Researcher: The target is a thioredoxin-dependent peroxiredoxin from Verrucomicrobiota: MIRPSLQDKPMRKALPVGSRVPAALLLDSEGKEIELGQSLASGKTLLYFYPRAHTPFCTREACNLRDHGGELDRRGIRVIGISGDPPKRLASFRLRHDLPFLLLSDRGGVAARAFGLPVFLGLVARASFLIEDGIIVWRDLHPRVDAHAQDLLRMLEARRRLPRLPAEEAREAGGEKLPDRSSGQWPTDGSSS

The starting minibinder is: MEEMMEEIYRRLMSLAELKKRASGNKRLAREYKRRVRRVLRVMRRYLREIRNSDMSPEERRERRDYILDLIEQLEAELEQED

Structure prediction before any mutation:
Amino acid sequence: MIRPSLQDKPMRKALPVGSRVPAALLLDSEGKEIELGQSLASGKTLLYFYPRAHTPFCTREACNLRDHGGELDRRGIRVIGISGDPPKRLASFRLRHDLPFLLLSDRGGVAARAFGLPVFLGLVARASFLIEDGIIVWRDLHPRVDAHAQDLLRMLEARRRLPRLPAEEAREAGGEKLPDRSSGQWPTDGSSS
Amino acid sequence: MEEMMEEIYRRLMSLAELKKRASGNKRLAREYKRRVRRVLRVMRRYLREIRNSDMSPEERRERRDYILDLIEQLEAELEQED
């Protein structure tokens, strides 16, 4: 068995590709209840977790995803962001940066923990999952905030060119972005993440 | 500088794991507090980088206030028993 590196230890329990999205009841930015498993049961969604709204890195990530919205829309991929922030902070984050996608409030980190992500001091780890019809088909446990959308789109283009391989192999052996020391990211290294 | 903030987040996530293991274990609880102190030093270094940056005064203040809030919360971890 290959052991993950010490730098990857916190992400070790993250749900693997092939997992069904867990149920979790969250609030949107207006305080309306959203059941996550039901919302993700059909269609394609990039579900991304980020530590805290209005911070510089989280703002750059959200704006990166916003700015590539047309390309994601053409592939039928919607974006949903999750953080531990209260609904009103998410509402102001959406308005301040003209974010066109849903932001969900995960107070207490229930959804983050169900996805196997660490939560500390109200912060959730940065990670993203591509979900198709309720199943995780790709994940990025160390997204590059300035290239988050582009990394997903690059994976999708590579998958389209390969003969019908499992999503894991189509994304370079696992349905995960391989760690290559992108700017602003930990090396996640050689773990199966 | 953004790399420092991401390093801080990763270290905080590692603390979360260690804190869970340290429950009921005095040796690990001491290790947890040692690591909290190390993360605080990284956070204070990040404050210095913010001060010395070429960001606008408003952006510097927002980043400073954010990290100071995290420092306060993390310092409270040193005051907890066990």

Modeller: Every structure and outcome here is computed rather than measured.

Researcher: Assuming the E3T, E77F variant were built, would it beat the starting design?

Modeller: Probably not; it is predicted to fall short. Binder Glu3 has no steady partner, and Glu77 only grazes target Phe120 and Leu121. The variant cannot be placed reliably, so contacts don't explain the loss.

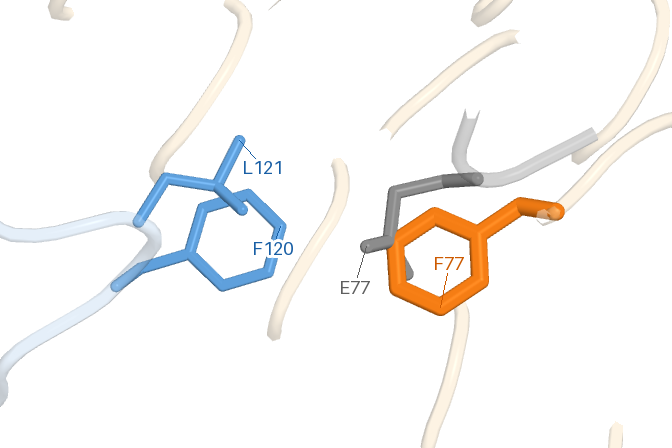
E77F beside target Phe120 and Leu121, with the old side chain gray, the new one orange and target residues blue. Throughout, dashed lines are the polar contacts of just the one model drawn; a bond that most other predictions lack is treated as absent in the text.

Researcher: Where does E3I, A16L, E62F land relative to the start?

Modeller: Below it, in the predictions, with no dependable pose. Binder Ala16 sits against target Phe120, where leucine may be too bulky, and E62F removes a salt bridge to target Arg96. Any of the edits could be responsible.

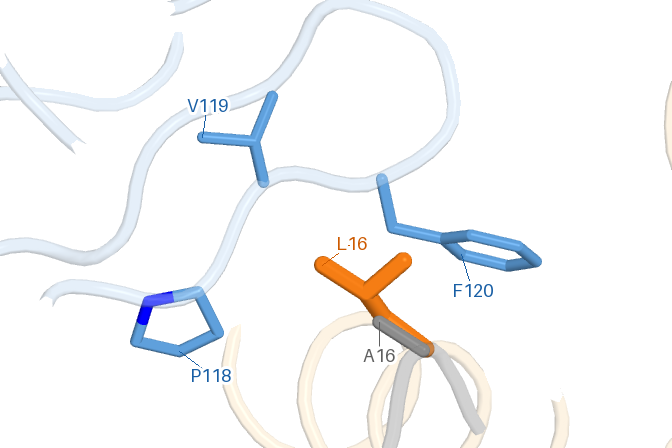
A16L overlaid on the earlier pose, near target Pro118, Val119 and Phe120.

Researcher: Is E17I worth making?

Modeller: Probably, yes. A gain in binding is predicted. In binder helix 1, Glu17 lies against target Lys9, whereas Ile17 meets target Pro118 and Trp186. The pose shifts, and binder Asp69 loses its salt bridge to target Arg52. Nonpolar packing against those rings plausibly outweighs that loss. E17I carries forward.

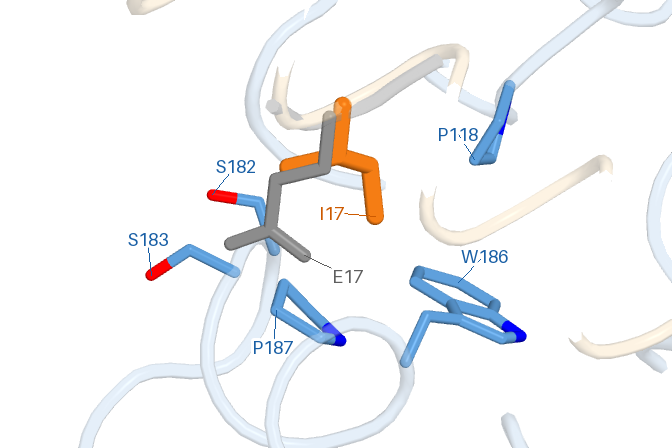
E17I near target Pro118 and Trp186, with the old binder overlaid on the new pose.

Researcher: What's Q73F likely to do to binding?

Modeller: Likely diminish it sharply. Binder Gln73, in helix 3, rests on target Leu121. A ring might seem a good partner for leucine, but no reliable pose emerges. Perhaps this position needs a polar tip.

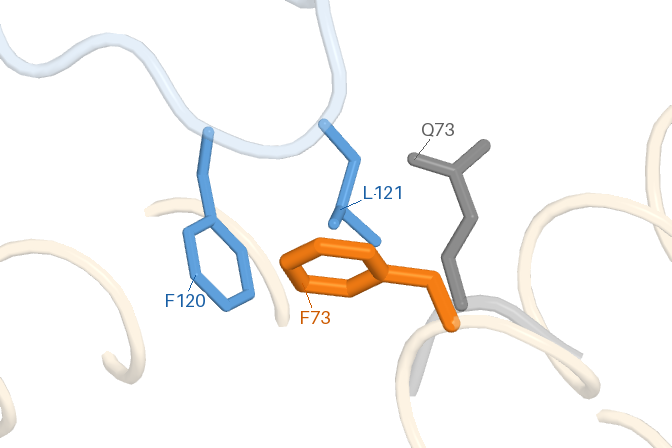
Q73F overlaid on the earlier pose, beside target Phe120 and Leu121.

Researcher: Is the binder worse after E2D, E7I, L74Y than the best design so far?

Modeller: Yes, it is predicted to bind far worse, and its placement is uncertain. Binder Glu2 lies on target Pro56 and Phe57 and pairs with Arg60, which shorter aspartate may struggle to reach. Tyrosine may also disrupt binder Leu74's fit against target Phe120. Removing binder Glu7's like charge near target Asp189 doesn't rescue the combination.

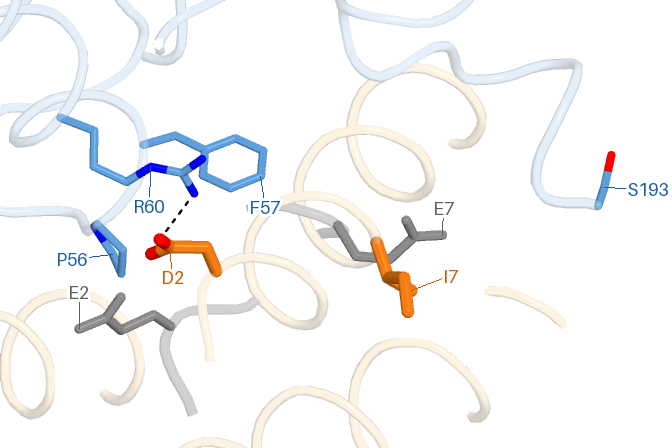
E2D and E7I with target Pro56, Phe57 and Arg60.

Researcher: If Q73M were built, would it beat the best design so far?

Modeller: Probably not; it is expected to fall far short. Methionine is flexible like binder Gln73, yet gives no trustworthy pose against target Leu121. That suggests the lost polarity matters more than shape.

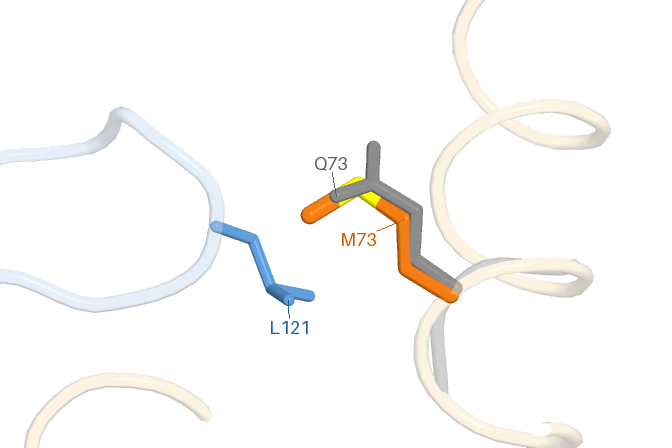
Q73M overlaid on the earlier pose, beside target Leu121.

Researcher: Where does E6V, S14F land?

Modeller: Below the best design so far, as modelled, and without a settled pose. Binder Glu6 touches target Phe57 and forms a salt bridge with target Arg126, which valine cannot make. Binder Ser14 only brushes target Trp186 and Pro187. The lost bridge is a plausible cause, though it isn't isolated.

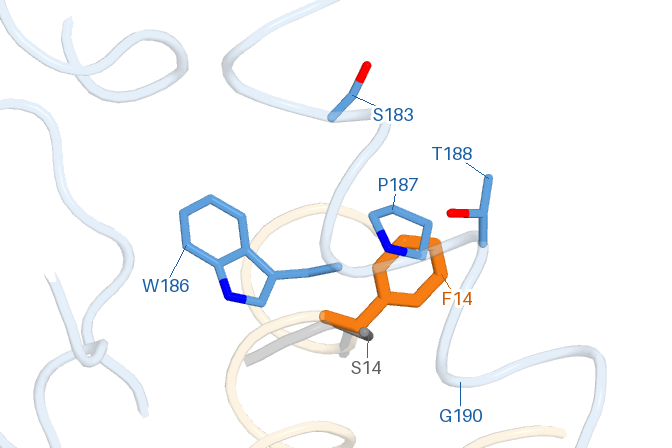
S14F overlaid on the earlier pose, near target Trp186 and Pro187.

Researcher: How about M13N with I17Y? Worth it?

Modeller: Probably not; binding is predicted to fall steeply. Binder Met13 nestles among target Pro118, Leu123, Ala125 and Trp186, and binder Ile17 shares that patch. Short, polar asparagine probably suits it poorly, and tyrosine may crowd it, but the new contacts are unresolved.

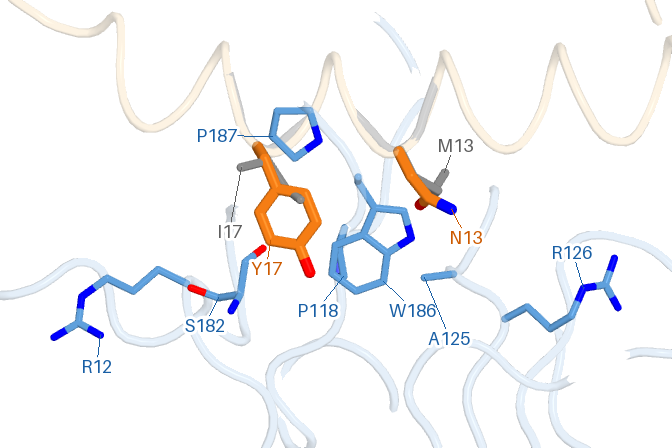
M13N and I17Y overlaid on the earlier pose, near target Pro118, Ala125 and Trp186.

Researcher: What are E6R and E62D likely to do?

Modeller: Likely diminish binding greatly, leaving no credible pose. E6R puts a positive charge where the binder pairs with target Arg126. Binder Glu62 has no steady partner in the best design so far, so the charge reversal is the stronger suspect.

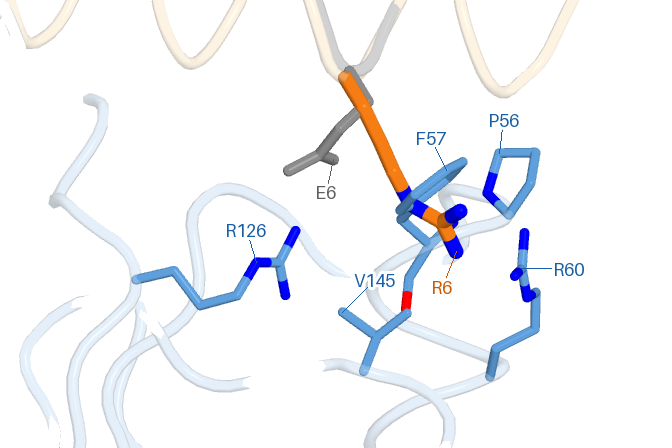
E6R overlaid on the earlier pose, near target Phe57, Arg60 and Arg126.

Researcher: Is the binder worse after K20E and Q73K?

Modeller: No, it is predicted to bind better. Binder Lys20 hardly reaches target Met11, while Glu20 forms a salt bridge with target Arg12. Binder Lys73, with its long stem and charged tip, keeps the contact with target Leu121, and binder Leu74 now joins it. Either edit could supply the gain, and both carry forward.

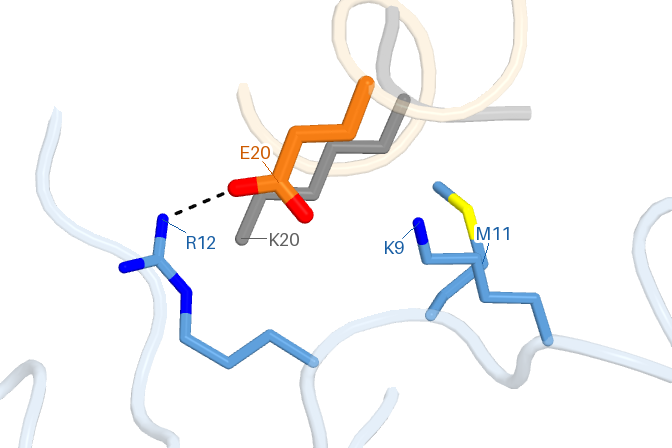
K20E with target Lys9, Met11 and Arg12.

Researcher: Would an I17F, R35M, L74D variant beat that design?

Modeller: Probably not; it is predicted to fall far short. The pose shifts, and binder residue 17 trades target Pro118 for Pro10 and Arg12. Binder Asp74 only skims target Phe120 and Leu121, where leucine packs, and a charge probably suits that greasy pair poorly. Binder position 35 has no steady contact either way.

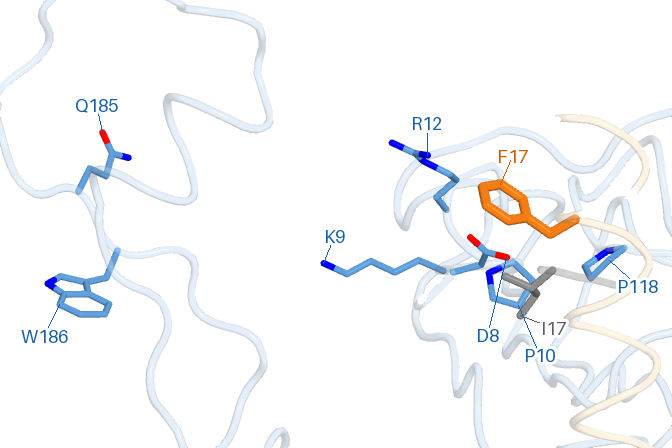
I17F with target Pro10, Arg12 and Pro118.

Researcher: Where does E2Y, S14T, E20A land?

Modeller: Below the best design so far, by prediction. Binder Tyr2 keeps target Pro56 but loses Phe57 and the Arg60 bridge, while binder Ala20 loses the bridge to target Arg12. In the shifted pose, binder Thr14 gains target Thr188 and binder Leu74 leaves target Leu121. The lost charge pairs may dominate.

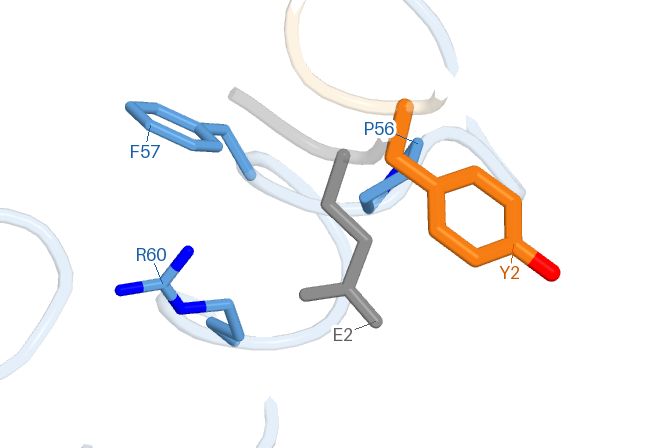
E2Y with target Pro56, Phe57 and Arg60.

Researcher: Is K73Y worth a try?

Modeller: Probably not; a large drop in binding is predicted. Binder Lys73 leans on target Leu121, but the tyrosine variant finds no convincing pose. As with phenylalanine and methionine, a largely hydrophobic side chain seems unwelcome here.

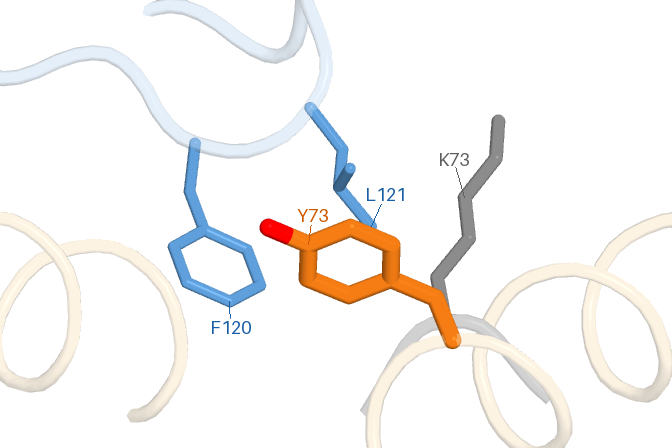
K73Y beside target Phe120 and Leu121.

Researcher: What's L15E, R34Q, R35Q likely to do to binding?

Modeller: Likely diminish it a great deal. Binder Glu15 still meets target Phe120, but brings a charge to a nonpolar contact. As the pose moves, binder Tyr32 reaches that ring, binder Glu77 leaves it, and binder Ile17 loses target Pro118. Binder positions 34 and 35, in helix 2, make no steady contact before or after, though indirect effects are possible.

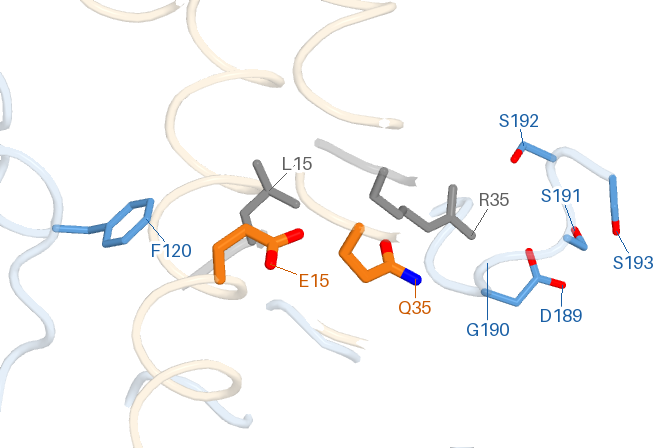
L15E and R35Q with target Phe120 and Asp189 through Ser193.

Researcher: Is the binder worse after S14D and L15Y?

Modeller: Yes, far worse in the predictions. Binder position 14 still lacks a steady partner, and Tyr15 touches target Phe120 as leucine does. The pose shifts and binder Glu77 loses that ring, but these contacts don't readily explain so large a drop.

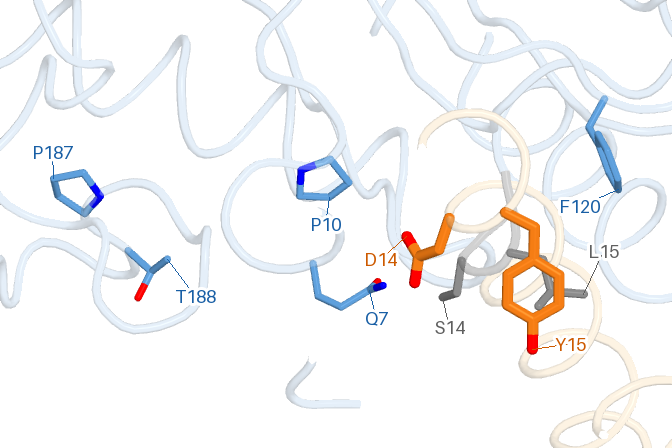
S14D and L15Y with target Pro10, Phe120 and Thr188.

Researcher: Assuming E3L, L12R were built, would it beat the best design so far?

Modeller: Probably not; it is predicted to trail badly, with no clear pose. Binder Glu3 only grazes target Phe57, whereas binder Leu12 packs against target Phe120. Forcing arginine's charge into that contact is the likelier problem.

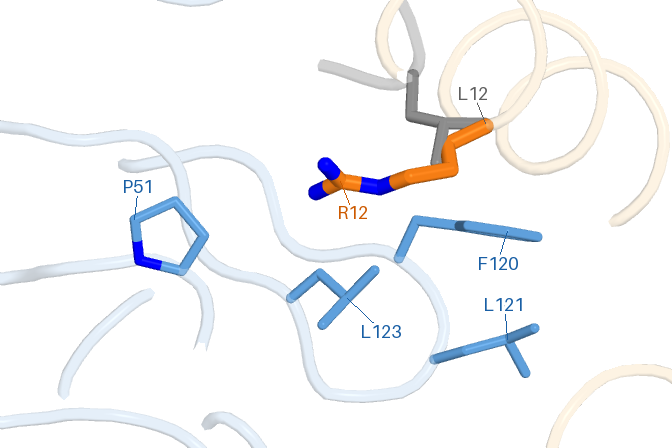
L12R with target Pro51, Phe120, Leu121 and Leu123.

Researcher: Where does M5L, Y9F, R21Q land?

Modeller: Far above the best design so far, as predicted. Binder Leu5 reaches target Thr55, where methionine has no steady contact. Binder Phe9 keeps target Pro51 and Leu123 and adds Arg52 and Thr55, perhaps seating better without the hydroxyl. Binder Gln21 touches target Met11, as arginine does. Elsewhere, binder Met13 gains target Val124, binder Glu62 pairs with target Arg52, and binder Arg63 hydrogen-bonds to the backbone of target His54, while binder Glu77 leaves target Phe120. No edit can be credited alone, and all are kept.

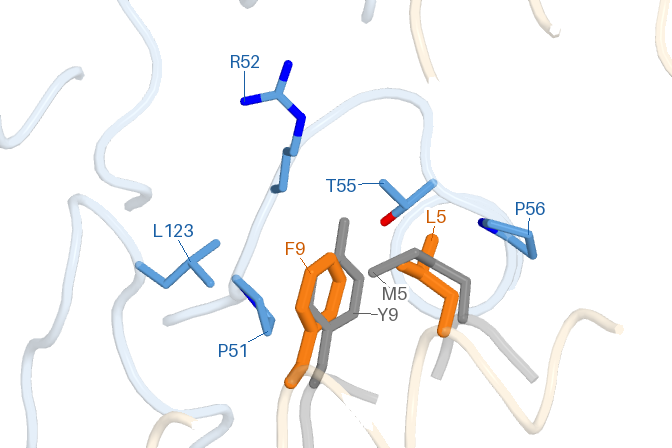
Y9F and M5L with target Pro51, Arg52, Thr55 and Leu123.

Researcher: Which design is best overall?

Modeller: That variant, predicted to be far better than the start, carrying M5L, Y9F, E17I, K20E, R21Q and Q73K: MEEMLEEIFRRLMSLAILKEQASGNKRLAREYKRRVRRVLRVMRRYLREIRNSDMSPEERRERRDYILDLIEKLEAELEQED

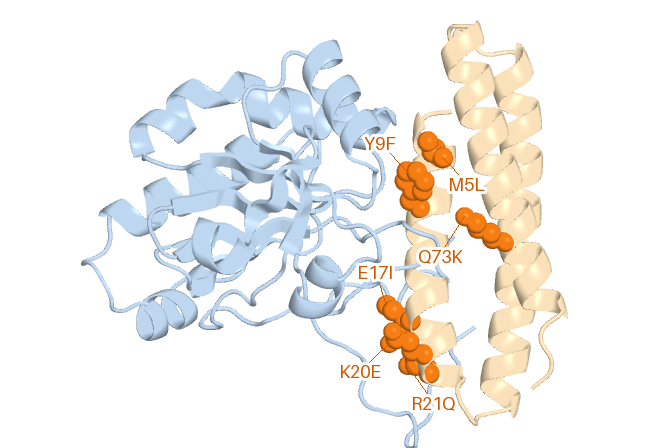
The final complex, with the target pale blue, the binder pale orange and side chains that differ from the start as orange spheres.

Researcher: What does this target want from a binder?

Modeller: The predictions favor a nonpolar face against the target loop from Pro118 to Ala125. Binder Leu12, Leu15, Ala16 and Leu74 gather around target Phe120, binder Met13 and Ile17 cover target Pro118, and binder Leu70 meets target Leu121. Binder Leu5 and Phe9 extend that face to target Thr55. Among the gains, only E17I is isolated.

They also favor acids facing the target's arginines: binder Glu2 with Arg60, Glu6 with Arg126, and Glu62 with Arg52 and Arg89. Binder Glu20 stays, although its bridge to target Arg12 is not among the final contacts. Binder position 73 does best with a flexible, polar-tipped lysine or glutamine.

The clearest things to avoid are phenylalanine, methionine and tyrosine at that position. With less certainty, because the edits come in groups, the predictions also disfavor charges at binder positions 12, 15 and 74, a small polar residue at 13, extra bulk at 15, 16, 17 or 74, and replacing Glu2 or Glu6.